Biochemist: The target is a UPF0033 domain-containing protein from Gammaproteobacteria: MSHQTLDMSGHNCPMPILKTKQALTAMNAKDTIEVICTDKGSTKDFIAFCNQTGNALISHSDQDNHFIFHIEKS

The starting binder is this nanobody: QVQLVESGGGLVQAGASLRLSCAASGSFNPDDIDQMGWYRQAPGKQRELVAAILVFIDTINYADSVKGRFTISRDRAKNMVYLQMNSLKPEDTAVYYCNFILEYEGEEYESWGQGTQVTVSS

Numbering each chain sequentially, how does one sit against the other?

Structural biologist: The model cannot place the nanobody with any confidence. Every structure and outcome here is a computed prediction, with no experiment behind it.

Biochemist: What does the swap Thr59Lys do in the binder's CDR2 loop?

Structural biologist: Thr59 has no assignable partner, and the mutant is less likely to bind, by the model. Its placement is also uncertain, so contacts offer no explanation.

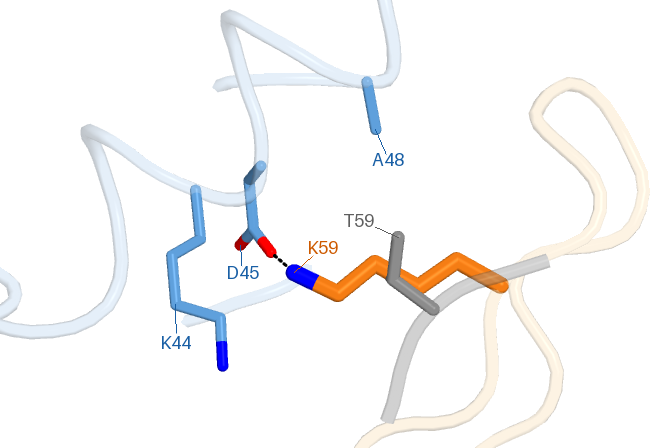
Thr59Lys with target Lys44, Asp45 and Ala48; close-ups show the old side chain gray, the new orange and target residues blue. The close-ups each come from a single predicted structure, whose polar contacts are dashed; the text follows the consensus of the predictions, so the two can differ.

Biochemist: And Thr59Ser, at the same position?

Structural biologist: Predicted affinity decreases. Serine keeps the hydroxyl and drops a methyl, but there is still no reliable interface to interpret.

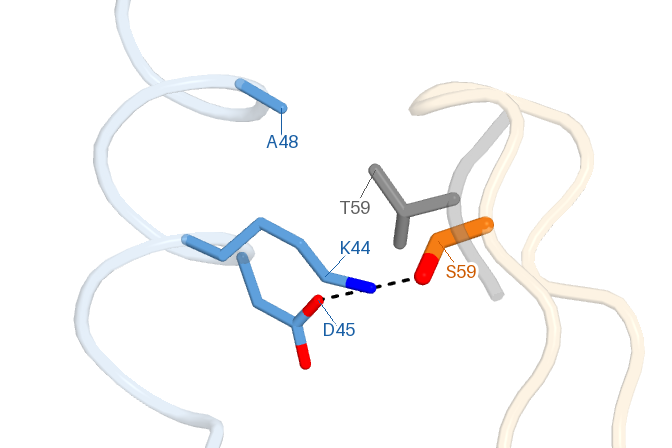
Thr59Ser with target Lys44, Asp45 and Ala48.

Biochemist: What about Ile57Pro, also in CDR2?

Structural biologist: It is predicted to bind more weakly. Proline restricts the backbone, though neither version docks convincingly enough to show whether that matters.

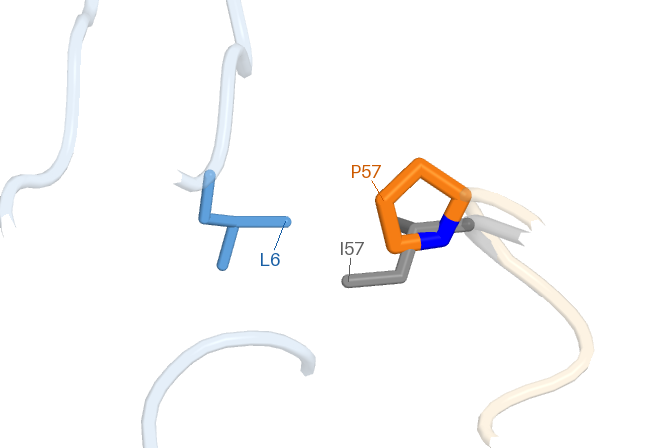
Ile57Pro with target Leu6, the old binder laid onto the new pose.

Biochemist: Suppose that loop takes Leu54Ile/Phe56Tyr/Thr59Pro together.

Structural biologist: Binding becomes less likely, by the model. The pose stays unresolved, and the starting design remains the incumbent, the best so far.

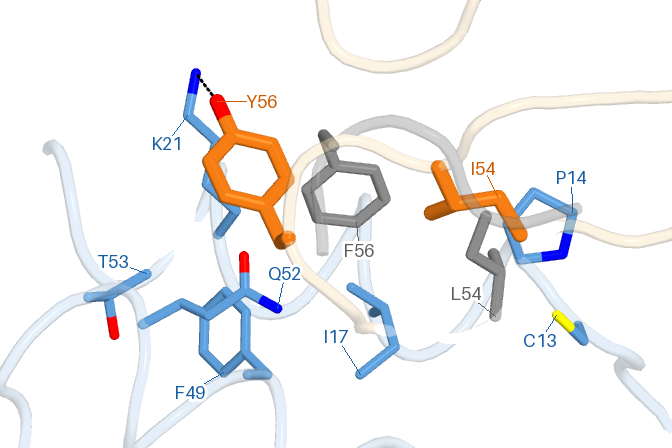
Phe56Tyr and Leu54Ile with target residues including Pro14, Ile17, Lys21 and Phe49.

Biochemist: How about Ala52Asn/Glu108Phe, in CDR2 and CDR3?

Structural biologist: Neither old residue has a definable contact. Predicted affinity increases, making this the incumbent. A pose emerges, with Phe108 against target Met15, Leu18, Lys19 and Gln22, and Asn52 grazing target Cys13. A ring may suit that partly greasy surface better than a carboxylate, but neither swap is tested alone.

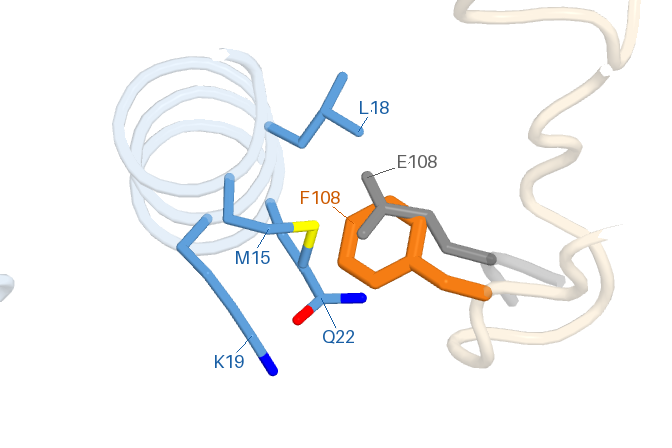
Glu108Phe with target Met15, Leu18, Lys19 and Gln22.

Biochemist: On that background, what does Leu54Ile/Leu102Glu do?

Structural biologist: Leu54 rests on target Pro14, while Leu102 in CDR3 has no lasting partner. Predicted affinity is essentially unchanged, so the incumbent stays. Ile54 keeps the proline contact, Glu102 remains unengaged, and binder Ile57 picks up target Ile17. The two isomers seem to do much the same job at 54.

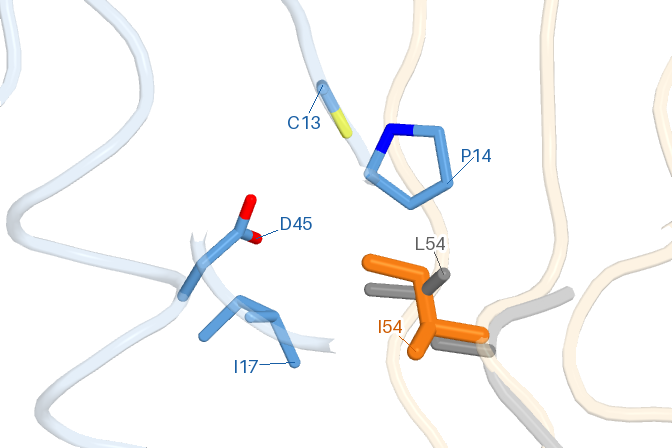
Leu54Ile with target Cys13, Pro14, Ile17 and Asp45.

Biochemist: And Asp34Thr/Asn61Tyr?

Structural biologist: Asp34 in CDR1 touches target Leu18 and forms a salt bridge with Lys21; Asn61 in CDR2 hydrogen-bonds to target Lys44. The mutant is predicted to bind more weakly. Thr34 keeps only the Leu18 contact, Tyr61 disengages, and binder Ile60 loses its backbone hydrogen bond to Lys44. Tyrosine may be too bulky for that polar spot, though the swaps' effects cannot be separated.

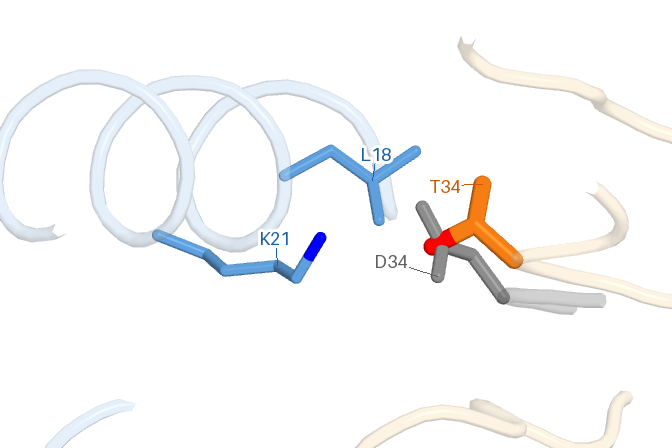
Asp34Thr with target Leu18 and Lys21.

Biochemist: What happens with Gln35Val in CDR1?

Structural biologist: Gln35 lies against target Pro14. This mutant is predicted to bind more tightly and becomes the incumbent. Val35 reaches both Pro14 and target Leu18, although binder Phe108 lets go of target Met15. A branched hydrocarbon probably matches those two nonpolar neighbors better than an amide does.

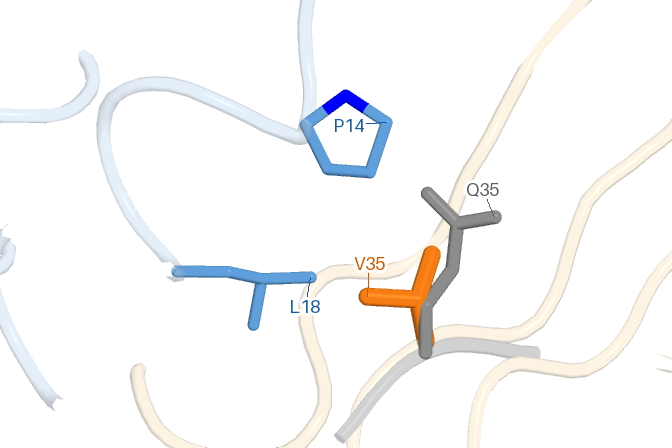
Gln35Val with target Pro14 and Leu18.

Biochemist: What about Asn29Ser/Val35Gln?

Structural biologist: Asn29 in CDR1 makes no consistent contact, while Val35 spans target Pro14 and Leu18. Predicted affinity decreases. Ser29 is also unengaged and Gln35 touches only Pro14, so losing Leu18 is the likely cause.

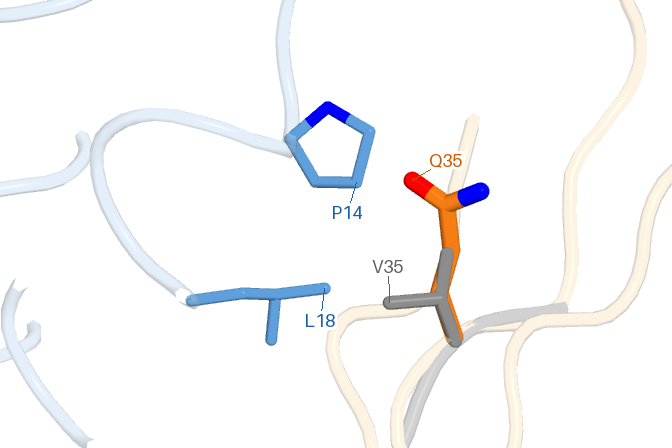
Val35Gln with target Pro14 and Leu18.

Biochemist: And Phe108Gln alone?

Structural biologist: Phe108 now leans on target Leu18 and Gln22. Predicted affinity holds about level, and the incumbent keeps phenylalanine. Gln108 touches Leu18 and hydrogen-bonds to its backbone, while binder Asn61 gains target Cys13. The new bond may offset lost packing, so a ring seems optional here.

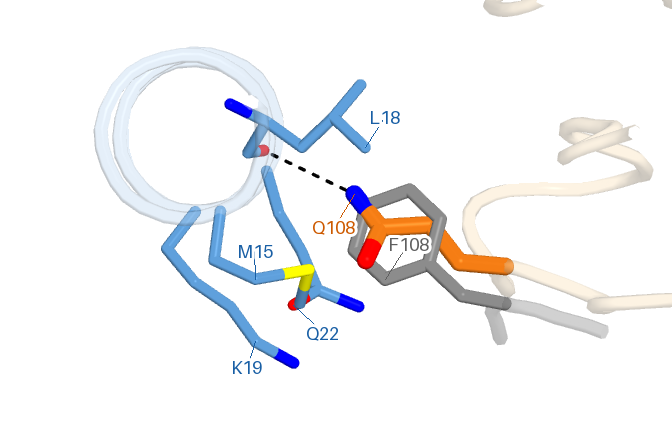
Phe108Gln with target Met15, Leu18, Lys19 and Gln22.

Biochemist: How does Phe56Asp/Ile57Asn/Asn61Glu fare?

Structural biologist: Phe56 nestles among target Ile17, Leu18, Lys21 and Phe49. Ile57 meets target Ala48, Phe49 and Gln52, with a backbone hydrogen bond to the last, and Asn61 here bonds to target Asp45. The mutant is far less likely to bind, by the model, and no longer docks reliably. Polar groups probably fit that hydrophobic patch poorly, and Glu61 may repel Asp45, but each swap's share is unknown.

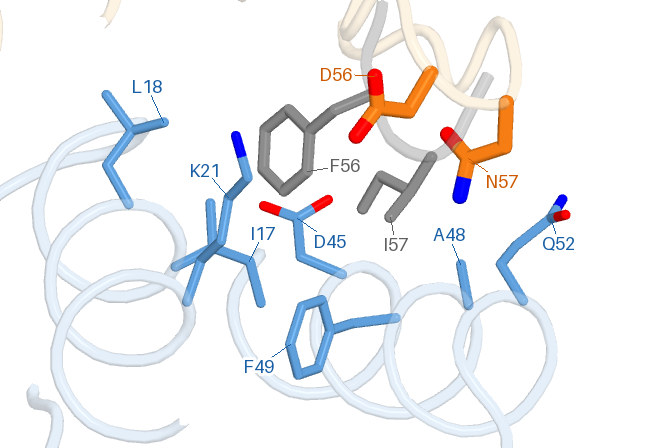
Ile57Asn and Phe56Asp laid onto the earlier design's pose, with target residues including Ile17, Leu18, Ala48 and Phe49.

Biochemist: What does Asp34Leu/Gly106His do?

Structural biologist: Asp34 still touches target Leu18 and pairs with Lys21; the backbone of Gly106 in CDR3 hydrogen-bonds to target Gln22. Predicted affinity increases, and both swaps carry forward. Leu34 keeps Leu18 without the salt bridge, and His106 keeps the backbone bond. Binder Thr59 now touches target Lys44 and hydrogen-bonds to Asp45. The bridge appears dispensable, and leucine may suit its nonpolar neighbor, though either swap could be responsible.

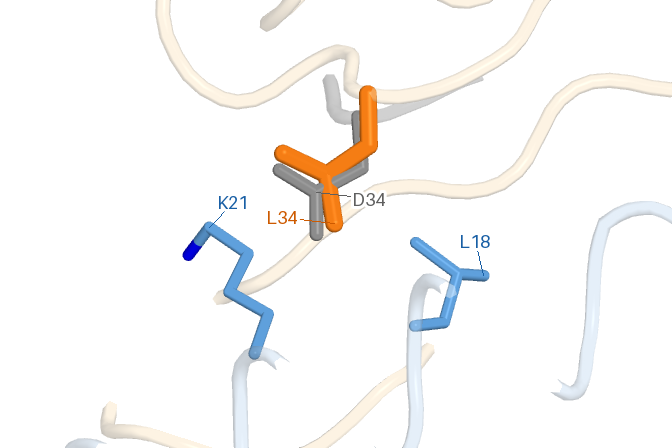
Asp34Leu with target Leu18 and Lys21.

Biochemist: And Ile57Glu?

Structural biologist: Ile57 sits against target Asp45, Ala48 and Phe49, its backbone bonded to Gln52. Predicted affinity decreases sharply. Glu57 touches Ala48, Phe49 and Gln52 and hydrogen-bonds to the Phe49 backbone. However, binder Leu54 loses Asp45, and binder Thr59 loses both Asp45 and target Lys44. Putting a negative charge on a nonpolar surface near an aspartate probably costs more than the new bond repays.

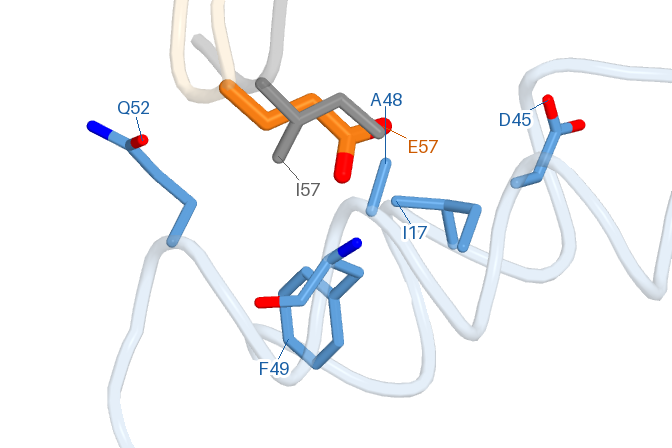
Ile57Glu with target Ile17, Asp45, Ala48, Phe49 and Gln52.

Biochemist: What about Leu54Ile/Asp58Gly/Leu102Glu?

Structural biologist: Leu54 contacts target Pro14 and Asp45, Asp58 in CDR2 just brushes target Gln52, and Leu102 has no steady partner. The mutant is predicted to bind more tightly and takes over as incumbent. Ile54 keeps only Pro14, and neither Gly58 nor Glu102 engages. Elsewhere, binder Leu34, Ile57 and Thr59 gain packing against target Lys21, Ile17 and Asp45, respectively. Since the other two swaps were neutral together earlier, glycine may be letting the loop settle, but the background has changed too.

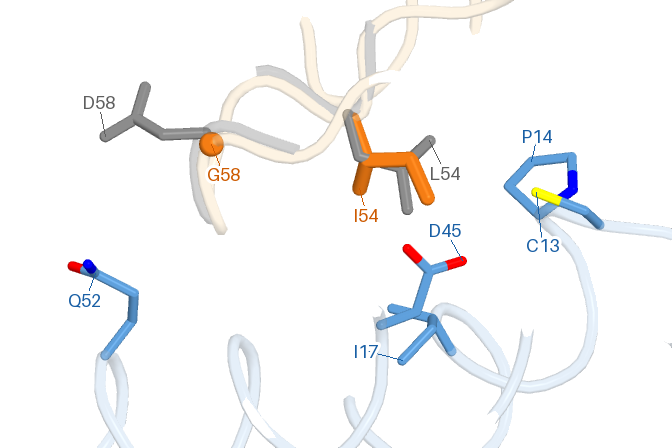
Leu54Ile and Asp58Gly with target Cys13, Pro14, Ile17, Asp45 and Gln52.

Biochemist: How about Leu34Tyr/Thr59Arg/Asn61Trp?

Structural biologist: Leu34 covers target Leu18 and Lys21. Thr59 lies against target Lys44 and Asp45, bonding to the latter; Asn61 hydrogen-bonds to both and touches target Cys13. This one is predicted to bind much more weakly. Tyr34 bonds to Lys21 but leaves Leu18, Arg59 forms a salt bridge with Asp45, and Trp61 keeps only Cys13. Binder Ile60 loses its backbone bond to Lys44, and binder Glu103 its salt bridge to Lys21. Together, the larger side chains probably disrupt a closely fitted polar network.

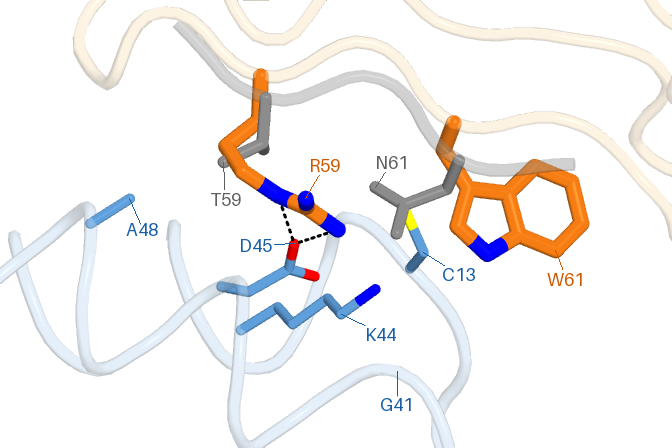
Thr59Arg and Asn61Trp with target Cys13, Gly41, Lys44, Asp45 and Ala48.

Biochemist: What happens with Phe56Ala?

Structural biologist: The ring contacts target Ile17, Leu18, Lys21 and Phe49. Without it, predicted affinity decreases steeply. Ala56 merely skims target Gln52, and binder Leu34 and Thr59 lose packing too. This single swap suggests that Phe56 fills the hydrophobic patch and steadies the surrounding contacts.

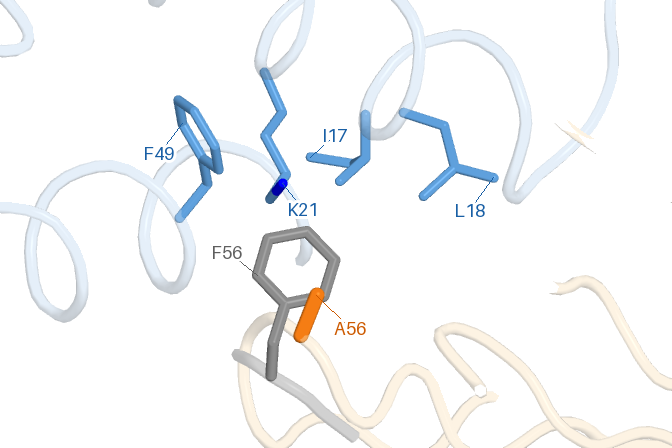
Phe56Ala with target Ile17, Leu18, Lys21 and Phe49.

Biochemist: And Val35Ala/Phe108Leu?

Structural biologist: Val35 touches target Pro14 and Leu18, and Phe108 touches target Leu18 and Gln22. By the model, the mutant is much less likely to bind. Ala35 loses Leu18, while Leu108 keeps both partners and adds target Lys19. Other contacts shift: binder Tyr39 bonds to the target Cys13 backbone, and binder Ile57 leaves target Ile17. Because position 108 tolerated glutamine, I suspect the shortened side chain at 35, though it is not tested alone.

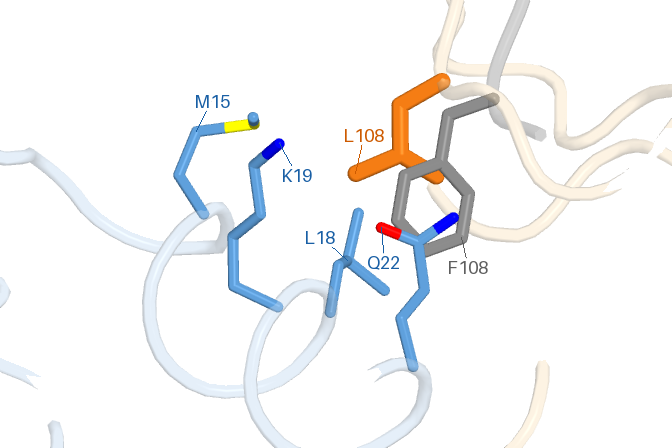
Phe108Leu with target Met15, Leu18, Lys19 and Gln22.

Biochemist: Which design comes out best overall?

Structural biologist: The one carrying Asp34Leu/Gln35Val/Ala52Asn/Leu54Ile/Asp58Gly/Leu102Glu/Gly106His/Glu108Phe. It has a confidently modelled interface and is predicted to be far more likely to bind than the start. Its sequence is: QVQLVESGGGLVQAGASLRLSCAASGSFNPDDILVMGWYRQAPGKQRELVANIIVFIGTINYADSVKGRFTISRDRAKNMVYLQMNSLKPEDTAVYYCNFIEEYEHEFYESWGQGTQVTVSS

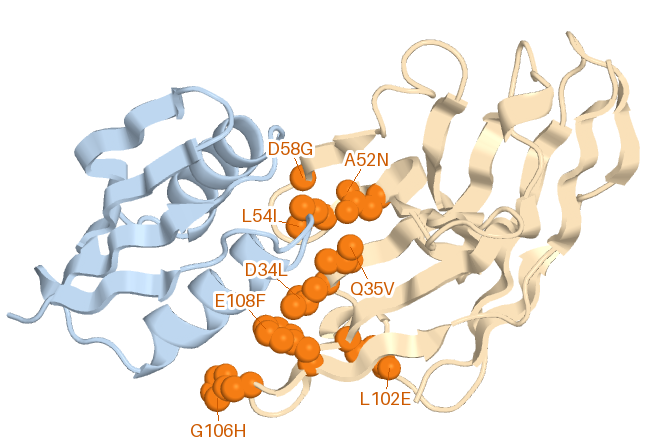
The final complex, target pale blue and binder pale orange, with side chains that differ from the start as orange spheres.

Biochemist: So what does this target want from a binder?

Structural biologist: The predictions favor hydrophobic cover for target Pro14 and the helical residues Ile17, Leu18, Ala48 and Phe49. On the binder, that means a large ring at 56, a nonpolar side chain such as isoleucine at 57, and valine at 35, flanked by leucine at 34 and leucine or isoleucine at 54. Position 108 accepts phenylalanine or glutamine.

Beside that patch, they favor compact polar residues, with binder Thr59, Asn61 and the Ile60 backbone hydrogen-bonding to the target's Lys44 and Asp45 pair. Binder Glu103 and framework Asp64 form salt bridges with target Lys21 and Lys40, respectively, and the backbone at 106 bonds to target Gln22. The predictions argue against shrinking 56 or putting a negative charge at 57 and, less directly, against alanine at 35 or bulky side chains at 59 and 61.